Mutating a nanobody against a GNAT family acetyltransferase

Target, a GNAT family acetyltransferase: MMSEIEYKEIHEFTKEDLQDLFLSVEWSSGHFPEKLQIAMRNFETVISAWDGDKLVGMICAMDDGIMTAYVHYLLVRPEYQDKGIGKELVLRVKEIYKDYLRIVVVGYDEEIGFYENCGFEKADDASPLFITDLWT

Starting nanobody binder, numbered sequentially along its chain: QVQLQESGGGLVQAGGSLRLSCAASGTTFSSNPWGWYRQAPGKQREWVAGISTGGSTNYADFVKGRFTISRDNAKNTVFLQMNSLKPEDTAVYYCNREITFAYTGTRPWGKGTQVTVSS

Backbone model:
């Protein structure tokens, strides 16, 4: 039986909690938990979802303080997917950035419907471009 | 919609070599980084190696220079060359697209390919 999910705006996480969450979705950043700790301290917005003391999801955004926010990490532990946690994380970020000109995410094609249900619009004439010697 | 087909596993003596292949469809292969994972009986699936879109590679510590990941974009295929195999390398091996961006859904997995290393 699942307890009520608590949402927190904290930037300090244990390496173990971050690794456990990221590897639960097989996200390769989970192999660098020390780097993830640093990243969490440096993201302007980090919202985490908790089932008791278990980290079950999170969303992380960078921003310029006034105009643009970029969401990079958004993930939910598999056992907790399809329960509205991902949407709740996005809605909380939208509230934080309600006065910004734009919130940007790079989403995979198979998840465009999720983002559109959260209020994003696909950019038909724009593509993400990388310098790509990094894979995670 | 992403579909993955692993092959090349088998039974091999310790110290031997195997080359695994993974054919991918339902995604733009060349635009994604790719990785290999393995799962031994009773254990969680663990990452083994990754290769970026630009060809940069990274490896789990337990392979220690014994495994080499490579890709052929023309064939939509990622490979794992496994040398100096040890009994502890025995597992079902899986490939997958590495995720770089937000992903909230259930990731697809293939059936994997069994690698068995006898002592």
């Amino acid at each position: 039986m699942m307890s009520e999910i608590e949402y927190k705006e904290i930037h300090e996480f244990t390496k173990e909690d971050l690794q456990d969450l990221f590897l639960s979705v097989e996200w390769s950043s989970g192999h660098f938990p020390e780097k993830l700790q640093i990243a969490m301290r440096n993201f302007e917005t980090v919202i985490s979802a908790w089932d008791g003391d278990k980290l079950v999801g999170m969303i992380c955004a960078m921003d310029d303080g006034i105009m643009t926010a970029y969401v990079h990490y958004l993930l939910v532990r598999p056992e907790y997917q399809d329960k509205g946690i991902g949407k709740e994380l996005v809605l909380r970020v939208k509230e934080i950035y309600k006065d910004y000109l734009r919130i940007v995410v790079v989403g995979y094609d198979e998840e465009i419907g999720f983002y559109e249900n959260c209020g994003f619009e696909k950019a038909d004439d724009a593509s993400p471009l990388f310098i790509t010697d990094l894979w995670t | 919609q992403v579909q993955l087909q692993e092959s090349g596993g088998g039974l091999v003596q310790a110290g031997g070599s195997l080359r695994l292949s993974c054919a991918a469809s339902g995604t733009t292969f060349s635009s994604n980084p790719w990785g290999w994972y393995r799962q031994a009986p009773g254990k969680q699936r663990e990452w083994v190696a990754g290769i970026s879109t630009g060809g940069s590679t990274n490896y789990a510590d337990f392979v220690k220079g014994r495994f080499t990941i490579s890709r052929d974009n023309a064939k939509n295929t990622v490979f794992l060359q496994m040398n100096s195999l040890k009994p502890e390398d025995t597992a079902v091996y899986y490939c997958n697209r590495e995720i770089t961006f937000a992903y909230t859904g259930t990731r697809p997995w293939g059936k994997g390919t069994q690698v068995t290393v006898s002592s």

All structures and binding effects reported here come from prediction rather than measurement.

How should a candidate with the binder mutation Arg107 to Tyr rank against the baseline, the starting nanobody, in predicted binding?

Result: Below the baseline. Arg107, in CDR3, hydrogen bonds to the backbone of target Val25 and lies against target Glu26. With tyrosine, the complex cannot be modelled reliably. A flexible, positive side chain probably suits this acidic spot better than a neutral ring. Arg107 stays.

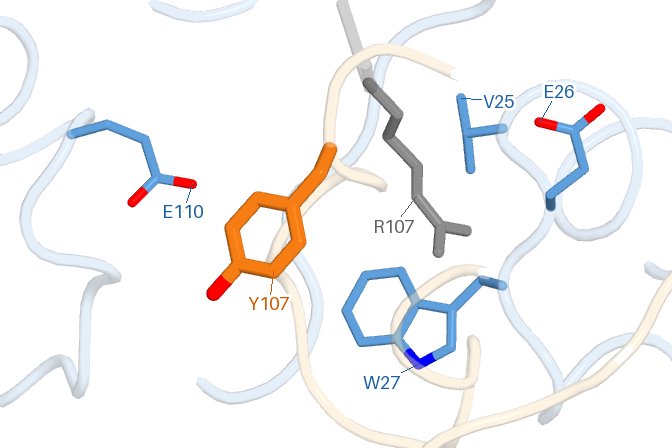
Arg107 to Tyr, laid onto the earlier pose near target Val25 and Glu26, with the old side chain gray, the new one orange and target residues blue. Dashes in these pictures mark polar contacts in a single prediction; the text follows the consensus of the predictions, so the two can differ.

For binding to the target, is Ala102 to Lys a predicted upgrade or downgrade?

Result: A downgrade. Ala102 in CDR3 rests against Leu74, on a target strand, and the lysine candidate finds no dependable placement. A long, charged side chain is likely hard to fit beside that hydrophobic residue. Alanine is kept.

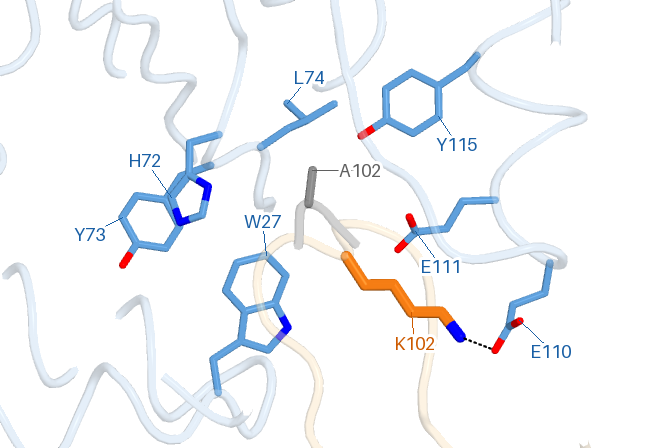
Ala102 to Lys, with target Trp27, His72 and Leu74.

Where does Ile99 to Ser land relative to the baseline in the predictions?

Result: Below it. Ile99 in CDR3 packs against target Trp27 and Tyr108, and its backbone hydrogen bonds to Trp27. With serine, the binding arrangement becomes uncertain. Serine could offer the same backbone bond, so the likelier loss is hydrophobic bulk against the aromatic rings. The mutation is dropped.

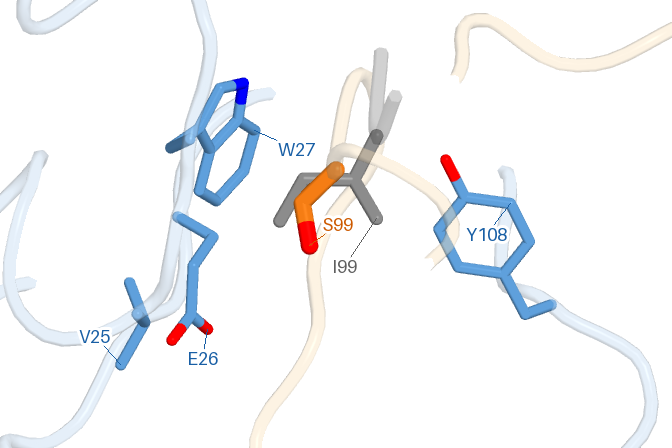
Ile99 to Ser, with target Trp27 and Tyr108.

How should a candidate combining Gly54 to Asp and Phe101 to Glu rank in predicted binding?

Result: Below the baseline. Gly54 in CDR2 only grazes target Asp133, while Phe101 in CDR3 sits against target Val106, Tyr108 and Phe130. The candidate yields no trustworthy complex. One mutation puts an acid near another acid and the other puts charge on a hydrophobic patch, so either could be responsible. Neither is kept.

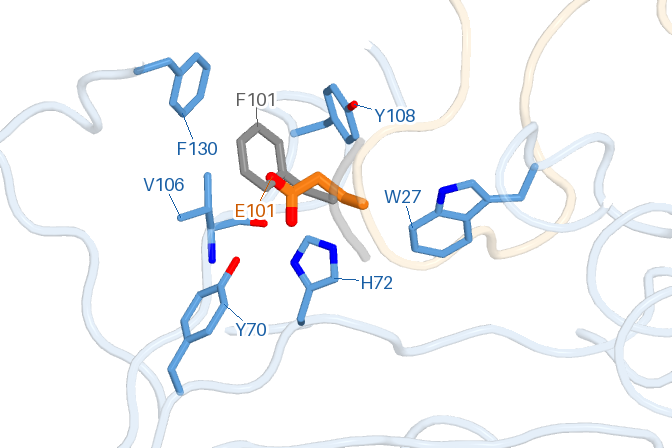
Phe101 to Glu, laid onto the earlier pose beside target Val106, Tyr108 and Phe130.

Is Gly50 to Pro expected to be an upgrade or a downgrade?

Result: A large upgrade. Gly50 in CDR2 has no consistent contact with the target, whereas proline packs against target Trp135. Nearby, binder Trp47 gains contact with target Ser28, and binder Ser52 and Ser56 gain hydrogen bonds to target Asp133. The proline ring plausibly fills a gap beside the tryptophan and steadies its own neighbors. This candidate becomes the baseline.

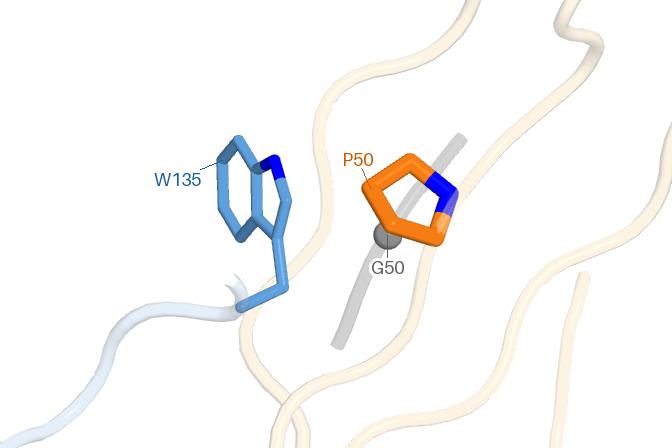
Gly50 to Pro, with target Trp135.

Where do the predictions place Arg97 to Tyr?

Result: Far below the baseline. Arg97 in CDR3 lies along target Tyr108 and forms a salt bridge with target Glu110. The tyrosine candidate has no convincing modelled position on the target. A ring might replace some packing, but it cannot supply the positive charge, which probably explains the fall. Arg97 remains.

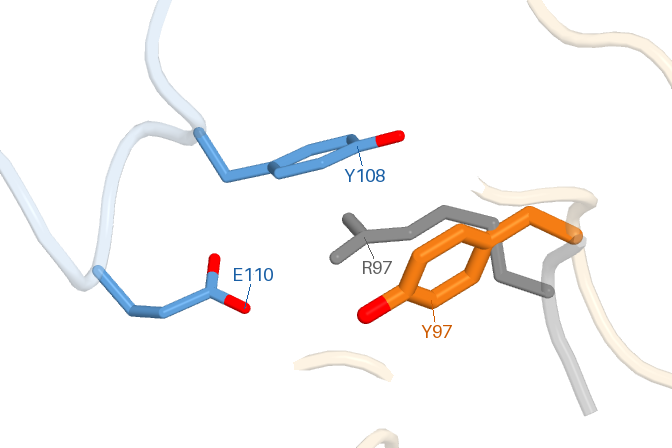
Arg97 to Tyr, with target Tyr108 and Glu110.

How should Glu98 to Thr together with Tyr103 to Ile rank in predicted binding?

Result: Far below the baseline. Both positions are in CDR3. Glu98 hydrogen bonds to target Ser28 and packs against target Trp135. Tyr103 contacts target Tyr108, Glu110 and Glu111, hydrogen bonds to Glu110, and pairs backbone to backbone with target Leu74. The candidate cannot be placed reliably. Threonine shortens the reach and isoleucine removes a ring and hydroxyl, but this pairing cannot separate their effects. Both are discarded.

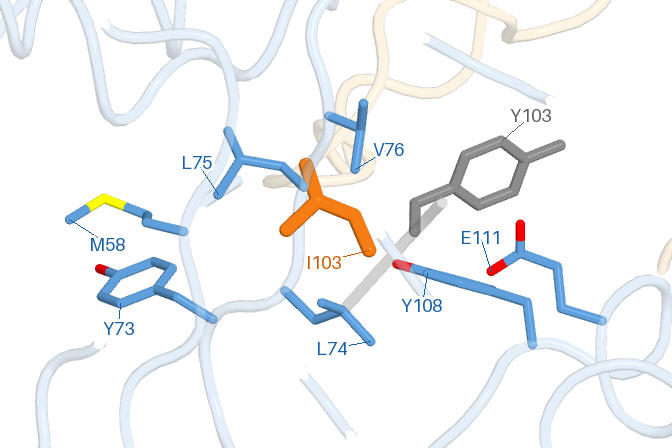
Tyr103 to Ile, laid onto the earlier pose near target Leu74, Tyr108 and Glu111.

Is Ala102 to Gly a predicted upgrade or downgrade?

Result: Neither; a sideways move. In this baseline, alanine packs against target Leu74 and shares a backbone hydrogen bond with target His72. Glycine only brushes these and nearby target residues, including Trp27 and Tyr115. Alongside the lysine result, this suggests that staying small matters more than the methyl group's contact. The baseline keeps alanine.

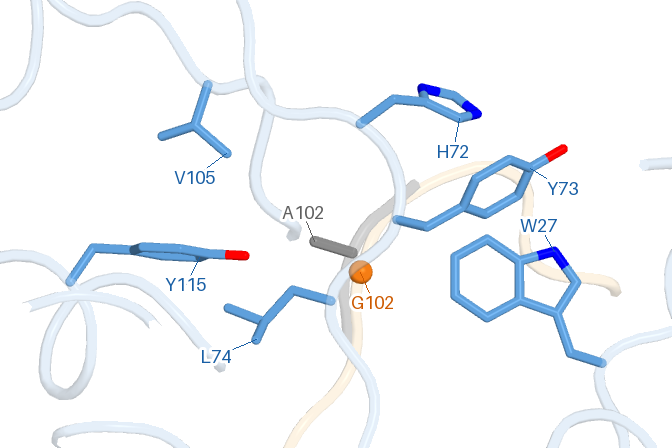
Ala102 to Gly, with target Trp27, His72, Leu74 and Tyr115.

Where is Asn58 to Tyr predicted to land?

Result: On par with the baseline. At this CDR2 position, both asparagine and tyrosine rest against target Trp135. The larger ring finds no new partner, which may be why it brings no clear benefit. Asn58 stays.

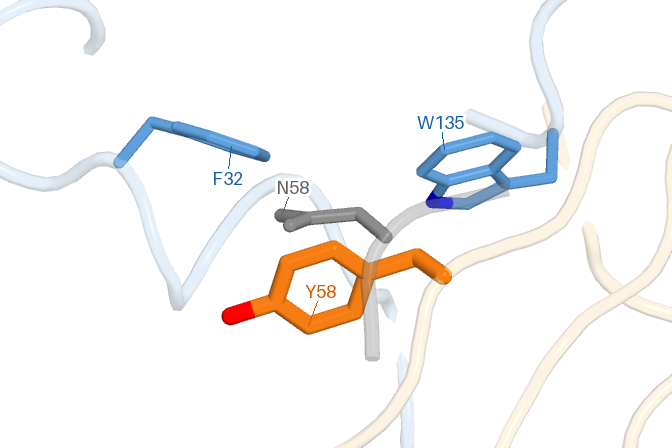
Asn58 to Tyr, with target Phe32 and Trp135.

How should Glu98 to Val rank in predicted binding?

Result: Far below the baseline. Glutamate reaches target Ser28 and Trp135, while valine leaves the modelled complex in doubt. This candidate shows that position 98 is sensitive on its own. Valine and the earlier threonine are both short, branched and uncharged, so glutamate's length or charge seems to matter. It is retained.

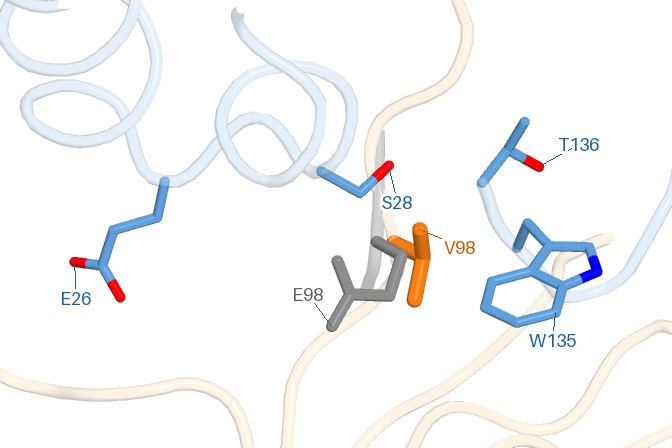
Glu98 to Val, with target Ser28 and Trp135.

Is Thr106 to Gln expected to be an upgrade or a downgrade?

Result: An upgrade. Thr106 in CDR3 hydrogen bonds to target Gln81 through both backbone and side chain. Glutamine preserves those bonds and also reaches the backbone of target Pro78, while binder Ser52 gains packing against target Asp133. The longer polar side chain appears to reach a partner that threonine cannot. This candidate is the new baseline.

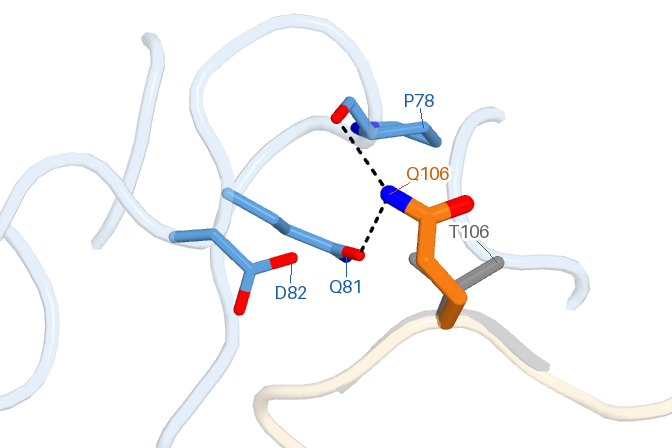
Thr106 to Gln, with target Pro78, Gln81 and Asp82.

Where does Pro50 to Gly land in the predictions?

Result: Far below the baseline. Position 50 loses its contact with target Trp135. Binder Trp47 also loses its packing against target Ser28 and Trp135, and binder Ser52 its packing against target Asp133. A new hydrogen bond from Ser52 to the Asp133 backbone and a salt bridge from binder Arg107 to target Glu26 evidently do not compensate. The reversal supports the value of Pro50, which stays.

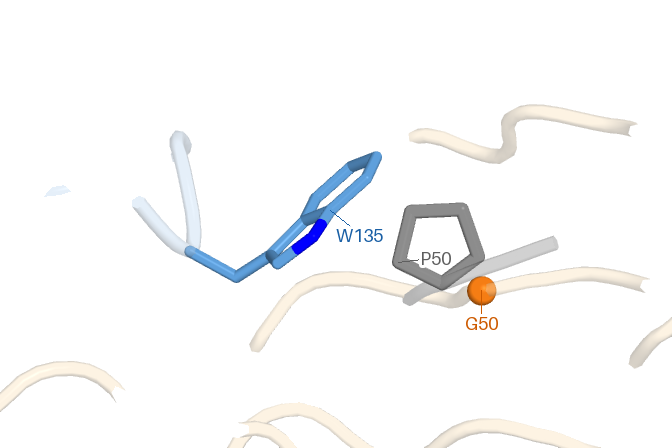
Pro50 to Gly, with target Trp135.

How should Asn32 to Phe together with Ser52 to Thr rank in predicted binding?

Result: Below the baseline. In CDR1, phenylalanine packs against target Tyr108, which asparagine hardly reaches. In CDR2, threonine keeps serine's packing against target Asp133 and Leu134 and adds Trp135, but lacks its hydrogen bond to Asp133. Binder Ser56 loses packing and a hydrogen bond with Asp133 too. At target Glu26, binder Arg45 gains packing and a salt bridge as binder Tyr37 loses contact. The weakened bonding around Asp133 may outweigh the gains, though neither mutation can be blamed individually. Both are dropped.

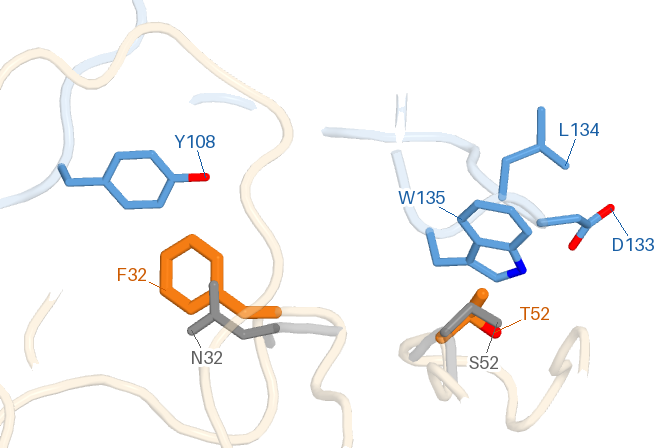
Asn32 to Phe and Ser52 to Thr, with target Tyr108, Asp133, Leu134 and Trp135.

Is Gly54 to Leu a predicted upgrade or downgrade?

Result: Neither; a sideways move. Leucine packs against target Asp133, which glycine merely skims, but binder Ser52 loses its own packing there. Binder Thr104 gains a backbone hydrogen bond to target Gln81. Hydrophobic contact with a charged loop residue probably offers little, and Gly54 remains.

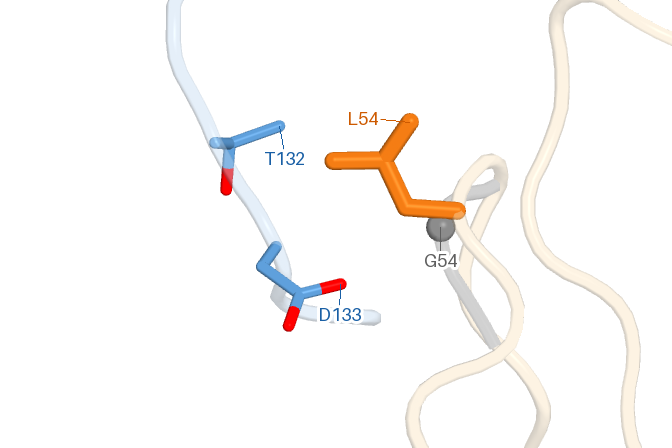
Gly54 to Leu, with target Thr132 and Asp133.

Where is Thr104 to Ile predicted to land?

Result: Above the baseline. Thr104 in CDR3 packs against target Leu74 and Phe114 and hydrogen bonds to target Glu111. Isoleucine gives up the side-chain bond but keeps the backbone one, and extends the packing to target Leu75, Val76, Gly86 and Glu111. Binder Phe101 gains a backbone hydrogen bond to target Tyr108.

There are other costs: binder Ala102 and Tyr103 lose their backbone bonds to target His72 and Leu74, and binder Ser52 its packing against target Asp133. Filling this largely hydrophobic pocket seems to be worth more. The candidate becomes the baseline.

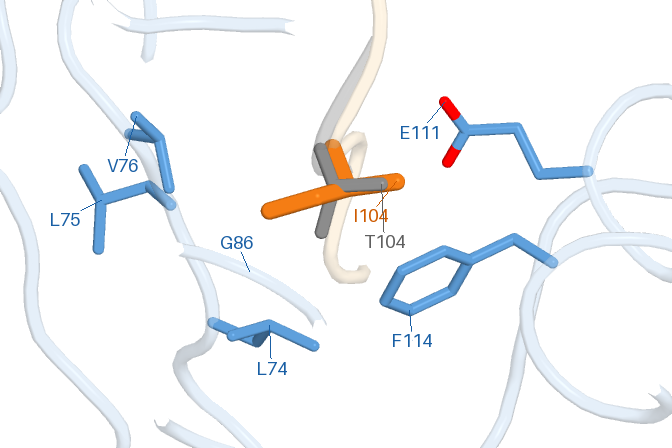
Thr104 to Ile, with target Leu74, Leu75, Val76, Gly86, Glu111 and Phe114.

How should Ala102 to Lys rank against this baseline in predicted binding?

Result: Far below the baseline. Alanine still sits against target Leu74, and lysine again gives no reliable complex. The mutations adopted since the earlier attempt have apparently made no room for its length or charge. Ala102 stays.

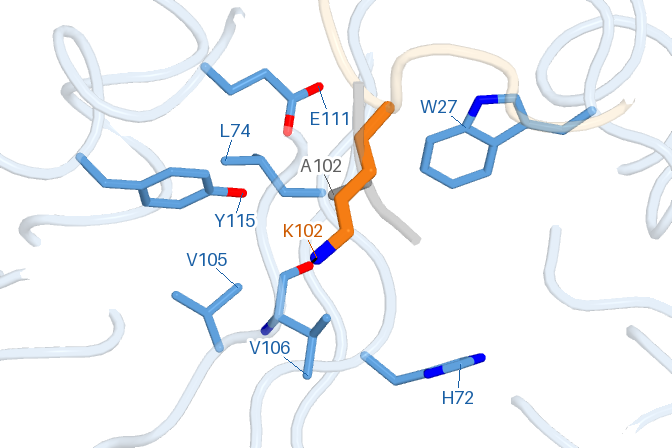
Ala102 to Lys, with target Trp27, His72, Leu74 and Val106.

Is Arg97 to Glu together with Phe101 to Tyr expected to be an upgrade or a downgrade?

Result: A large downgrade. Glutamate loses the salt bridge with target Glu110 and scarcely meets target Tyr108. Tyrosine keeps most of phenylalanine's contacts, apart from target His72. Binder Tyr37, Ser52 and Ile99 each lose some packing, while binder Ala102 and Tyr103 regain their backbone bonds and binder Arg45 forms a salt bridge with target Glu26. Charge reversal beside Glu110 is the likelier cause, consistent with Arg97 to Tyr, but Tyr101 is not tested alone. Neither is kept.

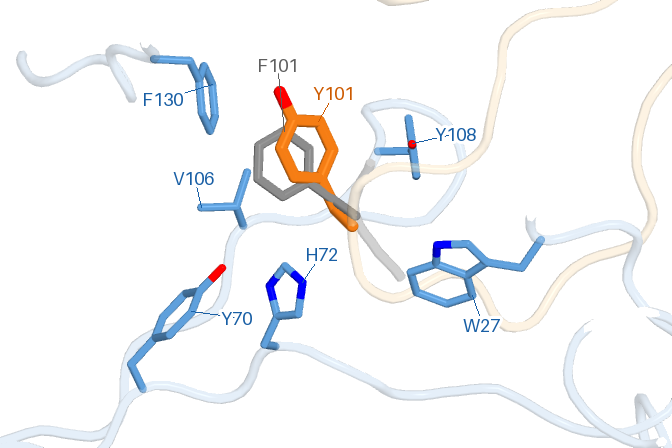
Phe101 to Tyr, with target His72, Val106, Tyr108 and Phe130.

Where do the predictions place Ile99 to Leu together with Thr100 to Met?

Result: Above the baseline. In CDR3, leucine preserves isoleucine's contacts with target Trp27 and Tyr108. Methionine keeps threonine's backbone hydrogen bond to Tyr108, loses the one to target His72, and packs against target Phe130 instead of Thr136. Binder Phe101 also loses contact with His72. Methionine's flexible, nonpolar side chain plausibly suits the Phe130 ring, but a better leucine fit could contribute as well. Both mutations are carried forward.

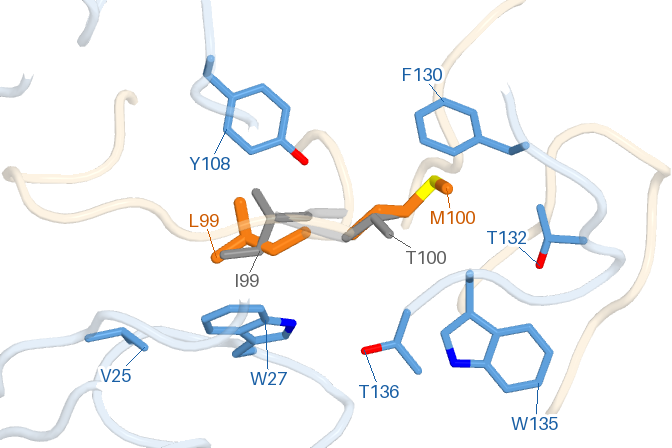
Ile99 to Leu and Thr100 to Met, with target Trp27, Tyr108, Phe130 and Thr136.

This candidate is the best overall. It carries Gly50 to Pro, Ile99 to Leu, Thr100 to Met, Thr104 to Ile and Thr106 to Gln, has a confidently modelled interface, and is predicted to bind far better than the starting nanobody.

Final nanobody: QVQLQESGGGLVQAGGSLRLSCAASGTTFSSNPWGWYRQAPGKQREWVAPISTGGSTNYADFVKGRFTISRDNAKNTVFLQMNSLKPEDTAVYYCNRELMFAYIGQRPWGKGTQVTVSS

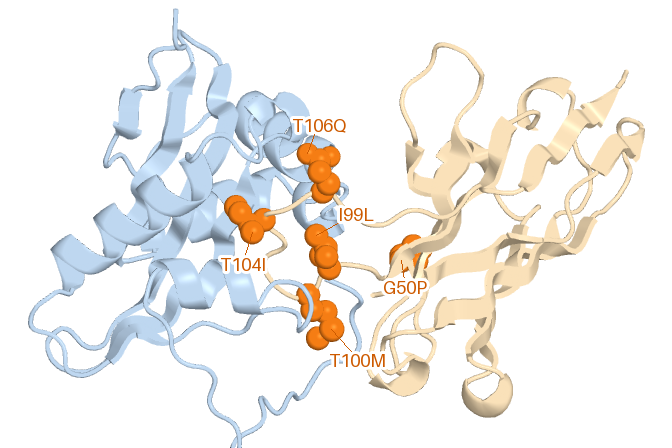
The whole final complex, with the target pale blue, the binder pale orange and side chains that differ from the start as orange spheres.

For this target, the predictions favor a CDR3 that matches nonpolar side chains to nonpolar surfaces: leucine or isoleucine at binder position 99 against target Trp27 and Tyr108, Phe101 against target Val106, Tyr108 and Phe130, and Ile104 in the pocket around target Leu74 and Phe114. Met100 is favored in combination with Leu99. Outside CDR3, Pro50 against target Trp135 gives the largest predicted gain.

Among polar binder residues, the predictions favor Arg97 opposite target Glu110, Glu98 beside target Trp135, Gln106 reaching target Pro78 and Gln81, and Arg107 near target Val25 and Glu26. Tyr103 and Ser52 also appear worth keeping, though each is changed only in a pair. Position 102 is best left small, and extra bulk at 54 or 58 brings no clear predicted benefit. The changes to avoid are removing the positive charge at 97 or 107, shortening 98, and placing serine at 99, lysine at 102 or glycine at 50.